The target is a helix-turn-helix domain-containing protein from Rhodobacterales.

Target sequence: MIADDYRSEQCSLMSLKPDSLLPPDVWQAMRKEAVGHRLALLRRAIGKTPSEMADSLGIERTYWSRFEKGRQGLSDSVAALLTVRYGVTLDFIMLGKWDKLPLDLAEKMRALPPE

Starting minibinder: MSPEERREKIRELRRAIRLYRRVQRARVRYLRETGDPDSDYGQQLYWALVLLNKRINEIIAELIASQ

A model of the two together, with the target as the first chain:
Amino acid sequence: MIADDYRSEQCSLMSLKPDSLLPPDVWQAMRKEAVGHRLALLRRAIGKTPSEMADSLGIERTYWSRFEKGRQGLSDSVAALLTVRYGVTLDFIMLGKWDKLPLDLAEKMRALPPE
Amino acid sequence: MSPEERREKIRELRRAIRLYRRVQRARVRYLRETGDPDSDYGQQLYWALVLLNKRINEIIAELIASQ
């Protein structure tokens, strides 16, 4: 969708115009859809189905699927469990930054085929 | 840590604290006006505060460890 530049979208975005508070790439990385994509990558690297992942975290299966699809924002309690249980970092989950990930986890995620 | 590195860390700390305060004010205003913490913007402001707080504490720990 990067090629679409609708005039009506520009008008709507001007009323909500980009906040200079944070860089644009930070806003993009923190979108629910981007976070959800990285959560799916994490789950696949761990080797769990969505239902197994939800079970491991003590949440209903629909919540994990909603996180992955960007339909629901990740809660801070679930984010904390992910870091403690699997060694993933908040920088990776929220910003897509790989630099502090455990090496084994990073290698598994990089080796995954695209979906 | 060299004196130059320490000075750079202090400048980074001050910038991070200023940004934290700006994001915090934006979040308070947003929630007061909308009451919707679960929107994309609401969630992004929340996580920005979490990450900034983490970074601020990391810088403080590095400055303390270097004394």

All structures and binding changes here are computed, not measured, and reflect how a model rates each variant's predicted interface.

## Variant 1: Q44R

Gln44, in the binder's second helix, hydrogen-bonds to the backbone of target Trp27 and rests against Trp27 and Met30. With arginine there, the variant ranks about the same. Arg44 keeps these contacts and also reaches target Arg31, so the site seems to tolerate another flexible hydrogen-bond donor. The starting design remains the running best.

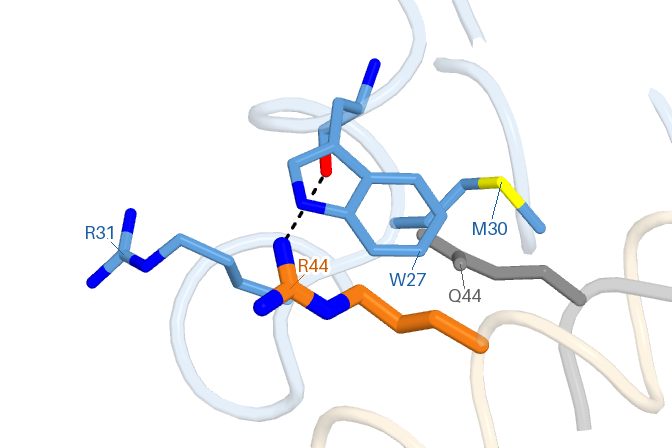
Q44R beside target Trp27, Met30 and Arg31, with the old side chain gray, the new one orange and target residues blue. Here and below, any dashes link polar atoms that lie close in one sampled model; the text follows the consensus of the predictions, so the two can differ.

## Variant 2: R22V and S39K

The binder's Arg22, in the first helix, lies against target Leu21, while Ser39, in the loop, only grazes target Lys32. This variant is far less likely to bind, by the model, which finds no reliable placement for it. Valine may be too short to reach Leu21, or the new lysine may repel Lys32; the two effects cannot be separated.

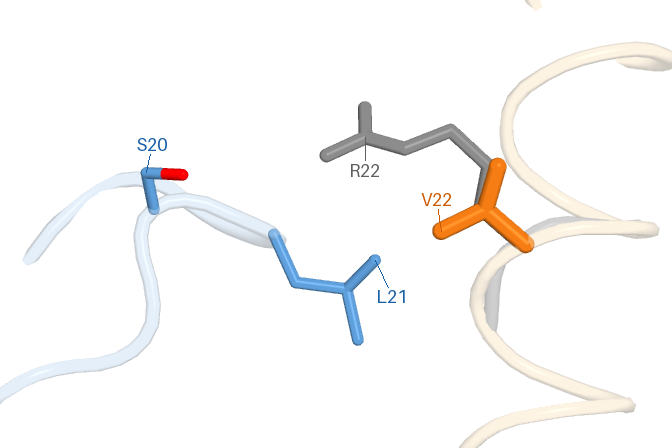
R22V near target Ser20 and Leu21, with the variant laid onto the earlier design's pose.

## Variant 3: W47K

Trp47, in the binder's second helix, nestles against target Ser75, Asp76, Ala79 and Met94. Swapping it for lysine is predicted to diminish binding sharply, and the docking becomes uncertain. Although Asp76 offers an opposite charge, a slender chain probably cannot replace the broad ring in this partly hydrophobic site.

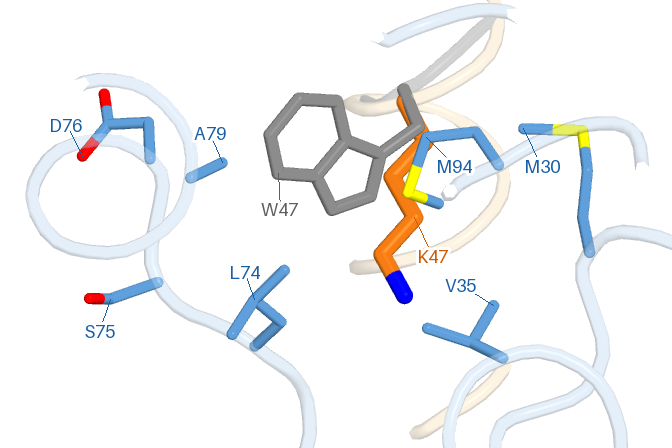
W47K overlaid on the earlier pose, among target residues including Ser75, Asp76, Ala79 and Met94.

## Variant 4: L45N and V50F

Both swaps fall in the binder's second helix, where Leu45 contacts target Trp27 and Val50 just brushes target Leu90. The pair is computed to be unfavorable. Phe50 reaches Asp76 and Leu90, but Asn45 makes no lasting contact, and binder Leu51 loses Leu90. Removing hydrophobic cover from Trp27 or displacing Leu51 could each be responsible.

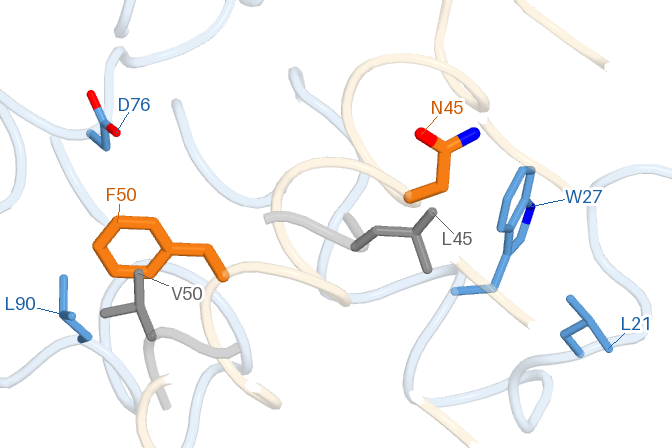
L45N and V50F with target Leu21, Trp27, Asp76 and Leu90.

## Variant 5: A48E and L51F

On the same helix, Ala48 lightly touches target Leu22 and Met30, and Leu51 sits against target Leu90 and Leu95. The variant is expected to be a much weaker binder, and no dependable pose emerges. Either a charge amid hydrophobic residues or a ring too bulky for the leucine's place could explain this.

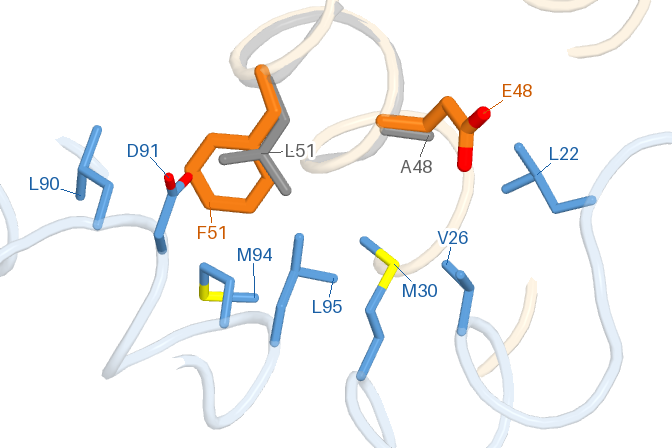
A48E and L51F overlaid on the earlier pose, near target Leu22, Met30, Leu90 and Leu95.

## Variant 6: D40W and L51Y

Binder Asp40, early in the second helix, forms a salt bridge with target Lys32 but lies near the like-charged Glu33. Leu51 meets the target's Leu90 and Leu95. The double swap ranks far worse, with no trustworthy binding geometry. It removes the bridging charge and again puts a ring at 51, so neither swap can be blamed alone.

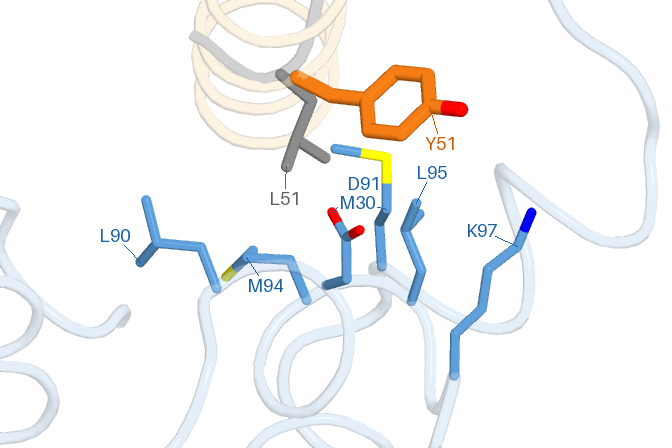
L51Y overlaid on the earlier pose, near target Leu90, Met94 and Leu95.

## Variant 7: L51W

Here only binder Leu51, the partner of target Leu90 and Leu95, changes. Tryptophan is computed to be highly unfavorable, and the model cannot settle on a complex. Every variant with an aromatic residue at 51 has now fared badly, which suggests a site sized for a compact aliphatic side chain. Only this one isolates the effect.

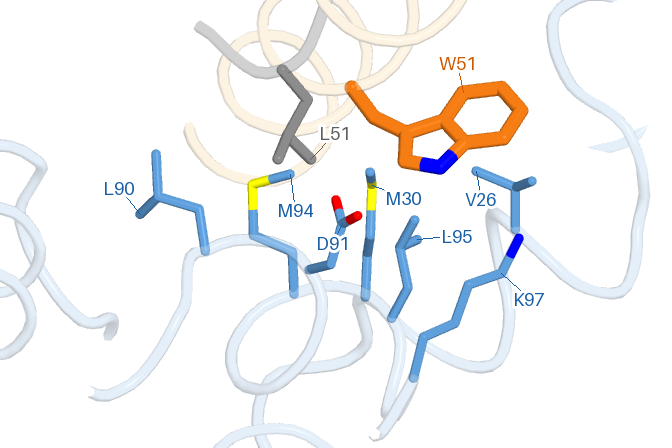
L51W among target residues including Met30, Leu90, Met94 and Leu95.

## Variant 8: R22M

Methionine replaces binder Arg22, which leans on target Leu21. The swap is predicted to diminish binding. The pose shifts, and Met22 meets target Leu13 instead. Arginine's length or polar tip may help hold the first helix in place, which would also fit the earlier variant carrying valine.

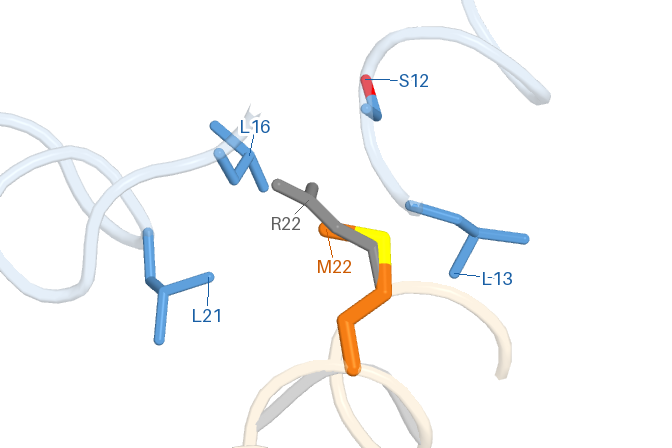
R22M with target Ser12, Leu13, Leu16 and Leu21, the old binder laid onto the new pose.

## Variant 9: W47H

Histidine takes the place of binder Trp47 against target Ser75, Asp76, Ala79 and Met94. By the model, this variant is much less likely to bind, and its placement is unresolved. Taken with the lysine result, this implies that the site needs a large hydrophobic surface, which a small polar ring cannot supply.

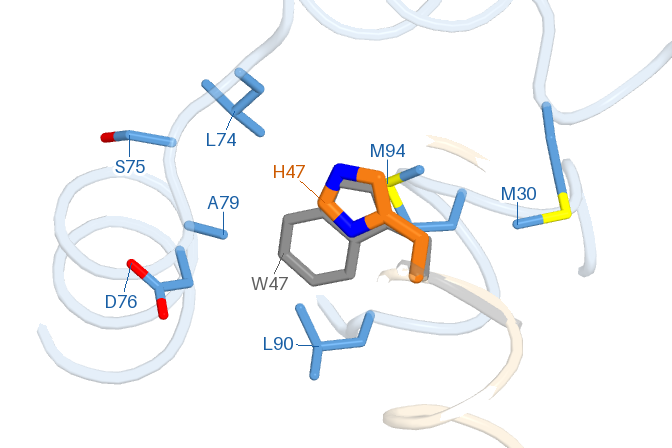
W47H overlaid on the earlier pose, near target Ser75, Asp76, Ala79 and Met94.

## Variant 10: R29Q

Arg29, in the binder's first helix, has no persistent contact with the target. With glutamine there, the variant ranks better and becomes the running best. Gln29 makes no steady contact either. Elsewhere, binder Gln44 gains a hydrogen bond to target Lys17, and binder Arg55 comes near the like-charged target Lys100. These contacts do not clearly explain the gain.

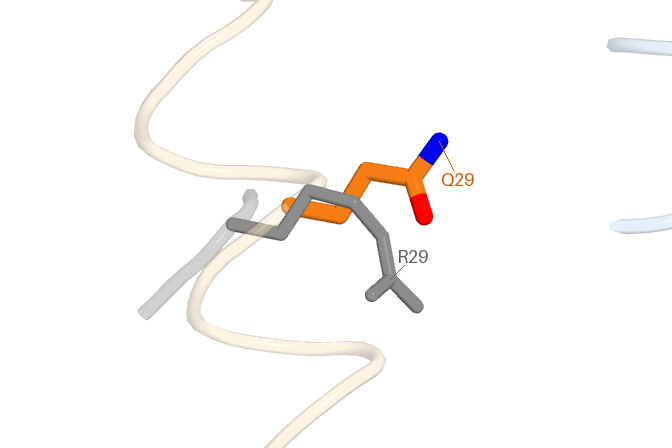
R29Q, with no target residue close enough to be drawn.

## Variant 11: S39G

In the running best, the binder's loop residue Ser39 has no regular partner on the target. Glycine is computed to be neutral and is likewise out of contact. The serine side chain apparently contributes little, and the swap is not kept.

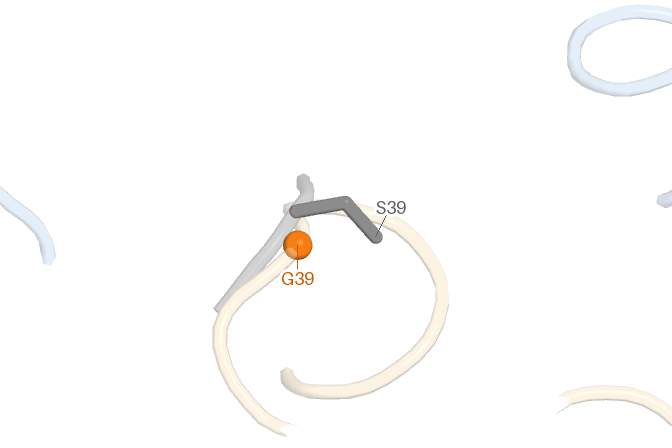
S39G, with no target residue near enough to show.

## Variant 12: Y46K

Tyr46, in the binder's second helix, lies against target Asp76 and hydrogen-bonds to it. The lysine variant is expected to be a weaker binder. Lys46 forms a salt bridge with Asp76 and a hydrogen bond to the backbone of target Leu74, while binder Asp40 trades its salt bridge with target Lys32 for a backbone hydrogen bond. The new charge pair may not offset the changes around it.

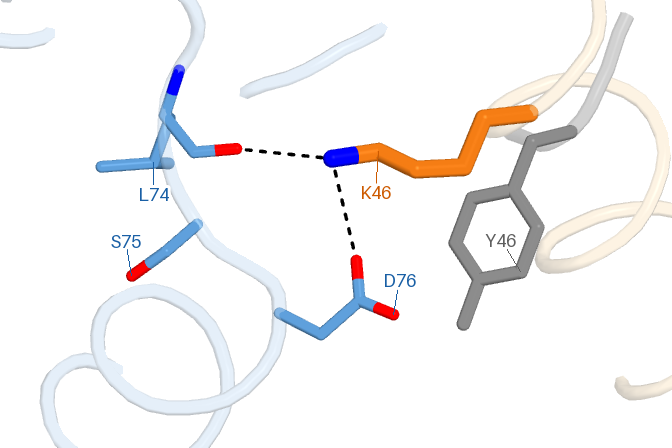
Y46K beside target Leu74, Ser75 and Asp76.

## Variant 13: L45M

Binder Leu45, which rests on target Trp27, becomes methionine. The variant ranks worse. Met45 still touches Trp27, so the contacts offer no clear explanation. Branched leucine may fit the ring more snugly than either flexible methionine or the polar asparagine tried earlier.

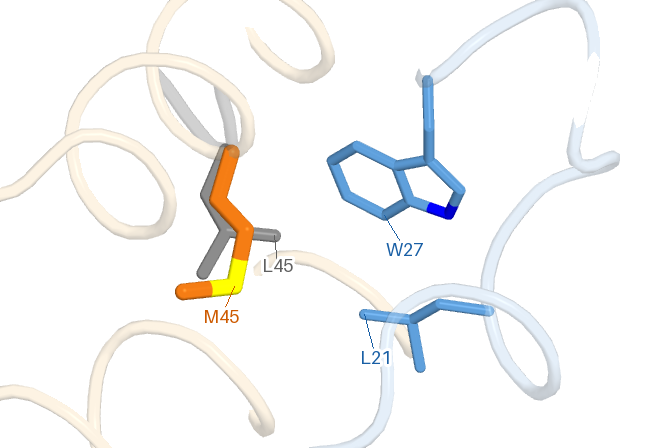
L45M next to target Leu21 and Trp27.

## Variant 14: Q43F

Gln43, in the binder's second helix, only skims target Lys32 and Gly73. Phenylalanine is predicted to boost binding, and this variant, which retains R29Q, becomes the running best.

Phe43 settles among target Lys32, Val35, Gly73, Leu74 and Met94, probably filling a largely hydrophobic hollow that glutamine left open. Binder Trp47 gains a hydrogen bond to the Leu74 backbone. Binder Asp40 gives up its salt bridge, instead touching target Arg31 and bonding to the Lys32 backbone.

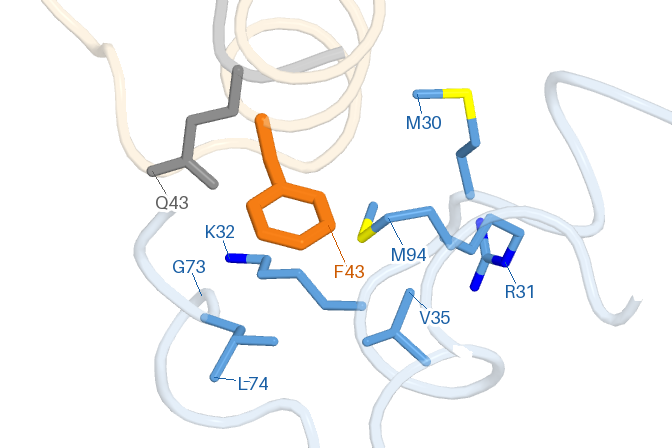
Q43F among target residues including Lys32, Val35, Gly73, Leu74 and Met94.

## Variant 15: Q44F

Phenylalanine now replaces binder Gln44, which contacts target Trp27 and Met30 and bonds to the Trp27 backbone. The swap is computed to be strongly unfavorable. Phe44 touches Pro18, Trp27 and Met30 but cannot donate that hydrogen bond, and binder Asp40 loses its hold on target Arg31 and Lys32. Since arginine kept the bond and was tolerated, a donor seems to matter more here than hydrophobic bulk.

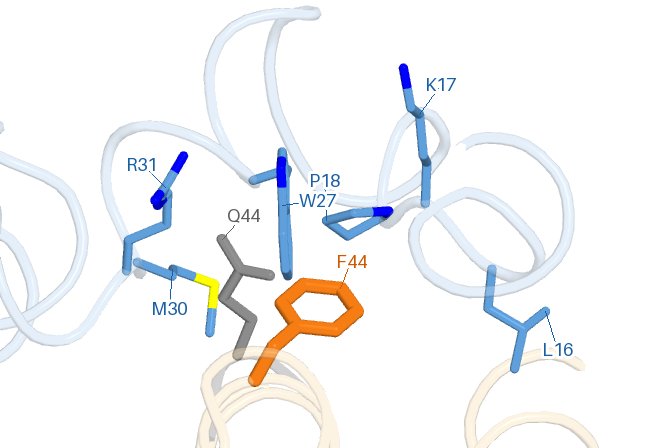
Q44F near target Pro18, Trp27, Met30 and Arg31.

## Variant 16: F43W

Binder Phe43, seated among target Lys32, Val35, Gly73, Leu74 and Met94, is enlarged to tryptophan. The variant is about as likely to bind, by the model. Trp43 keeps the same neighbors and adds a hydrogen bond to the Leu74 backbone. The hollow appears to accept either ring, and phenylalanine stays.

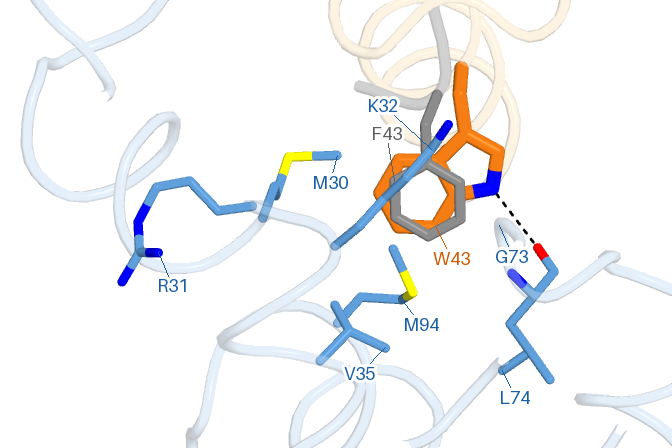
F43W with target residues including Lys32, Val35, Gly73, Leu74 and Met94.

## Variant 17: Y41T and Q44R

In the running best, Tyr41 of the binder's second helix touches target Pro18 and hydrogen-bonds to the backbone of target Leu16. Gln44 still contacts Trp27 and Met30 and bonds to the Trp27 backbone. The double variant is expected to be a stronger binder and becomes the running best, carrying R29Q and Q43F along.

Thr41 lies against Pro18 and Trp27. Arg44 preserves the backbone bond and extends to target Arg31, despite their like charges. In the first helix, binder Leu19, Val23 and Ala26 gain contacts with target Leu22, Leu21 and Leu16, respectively. A smaller residue at 41 may let that helix settle closer. Q44R was neutral alone, but in a different background, so the credit cannot be assigned to either swap.

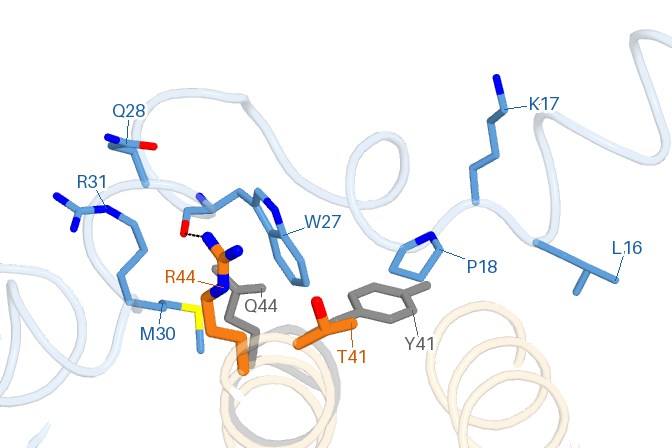
Y41T and Q44R near target Leu16, Pro18, Trp27, Met30 and Arg31.

## Variant 18: Y46K

Lysine is tried again for binder Tyr46, which still touches and hydrogen-bonds to target Asp76. This time, predicted binding is essentially unchanged. Lys46 forms the salt bridge with Asp76, while binder Leu51 loses contact with target Leu90. The cost of this swap seems to depend on its surroundings, but it helps in neither background, and tyrosine stays.

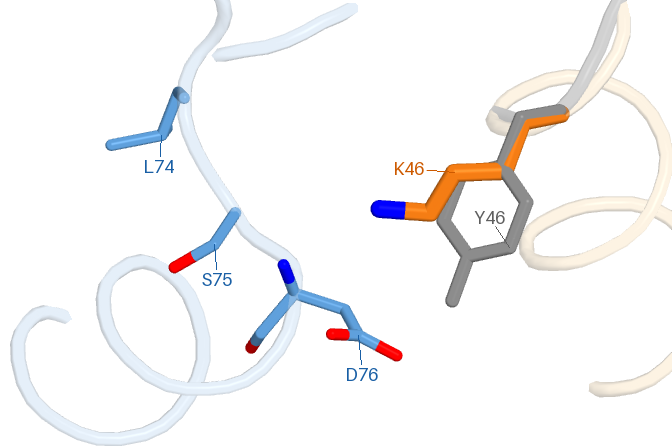
Y46K with target Leu74, Ser75 and Asp76.

## The final design

The best design overall is variant 17, carrying R29Q, Y41T, Q43F and Q44R. It ranks far better than the start, and the model is confident in its interface.

Final sequence: MSPEERREKIRELRRAIRLYRRVQRARVQYLRETGDPDSDTGFRLYWALVLLNKRINEIIAELIASQ

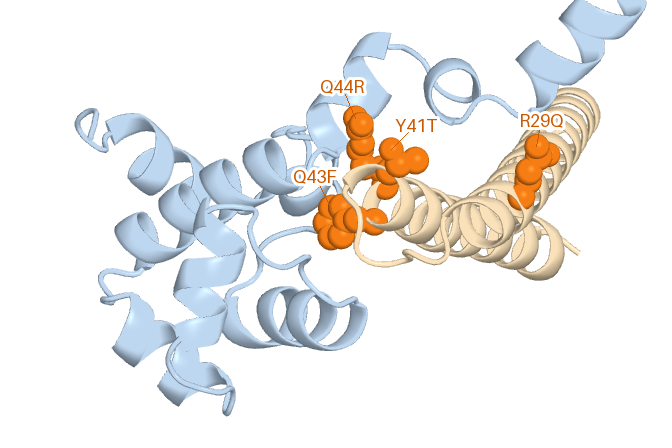
The final complex, with the target pale blue, the binder pale orange and side chains that differ from the start as orange spheres.

## What this target wants

The predictions favor a binder whose second helix presents well-fitted hydrophobic side chains. They call for tryptophan at 47, against target Asp76, Ala79, Leu90 and Met94, and leucine at 51, against Leu90 and Leu95. Position 43 does best with phenylalanine or tryptophan in the hollow by target Val35, Leu74 and Met94, and position 45 with leucine against Trp27.

Around that core, the model prefers a flexible donor at binder position 44, glutamine or arginine, to bond to the target's Trp27 backbone. Threonine at 41 is favored in combination with Arg44, and tyrosine at 46 serves target Asp76 at least as well as lysine. The first helix contributes by covering target Leu16, Leu21 and Leu22, with arginine preferred at 22. Glutamine is favored over arginine at 29, for reasons that remain unclear.

The predictions argue against smaller polar residues at 47, large rings at 51, phenylalanine at 44, and methionine at 22 or 45. An added salt bridge or hydrogen bond does not by itself improve predicted binding, whereas filling an open hydrophobic hollow while keeping the existing anchors does.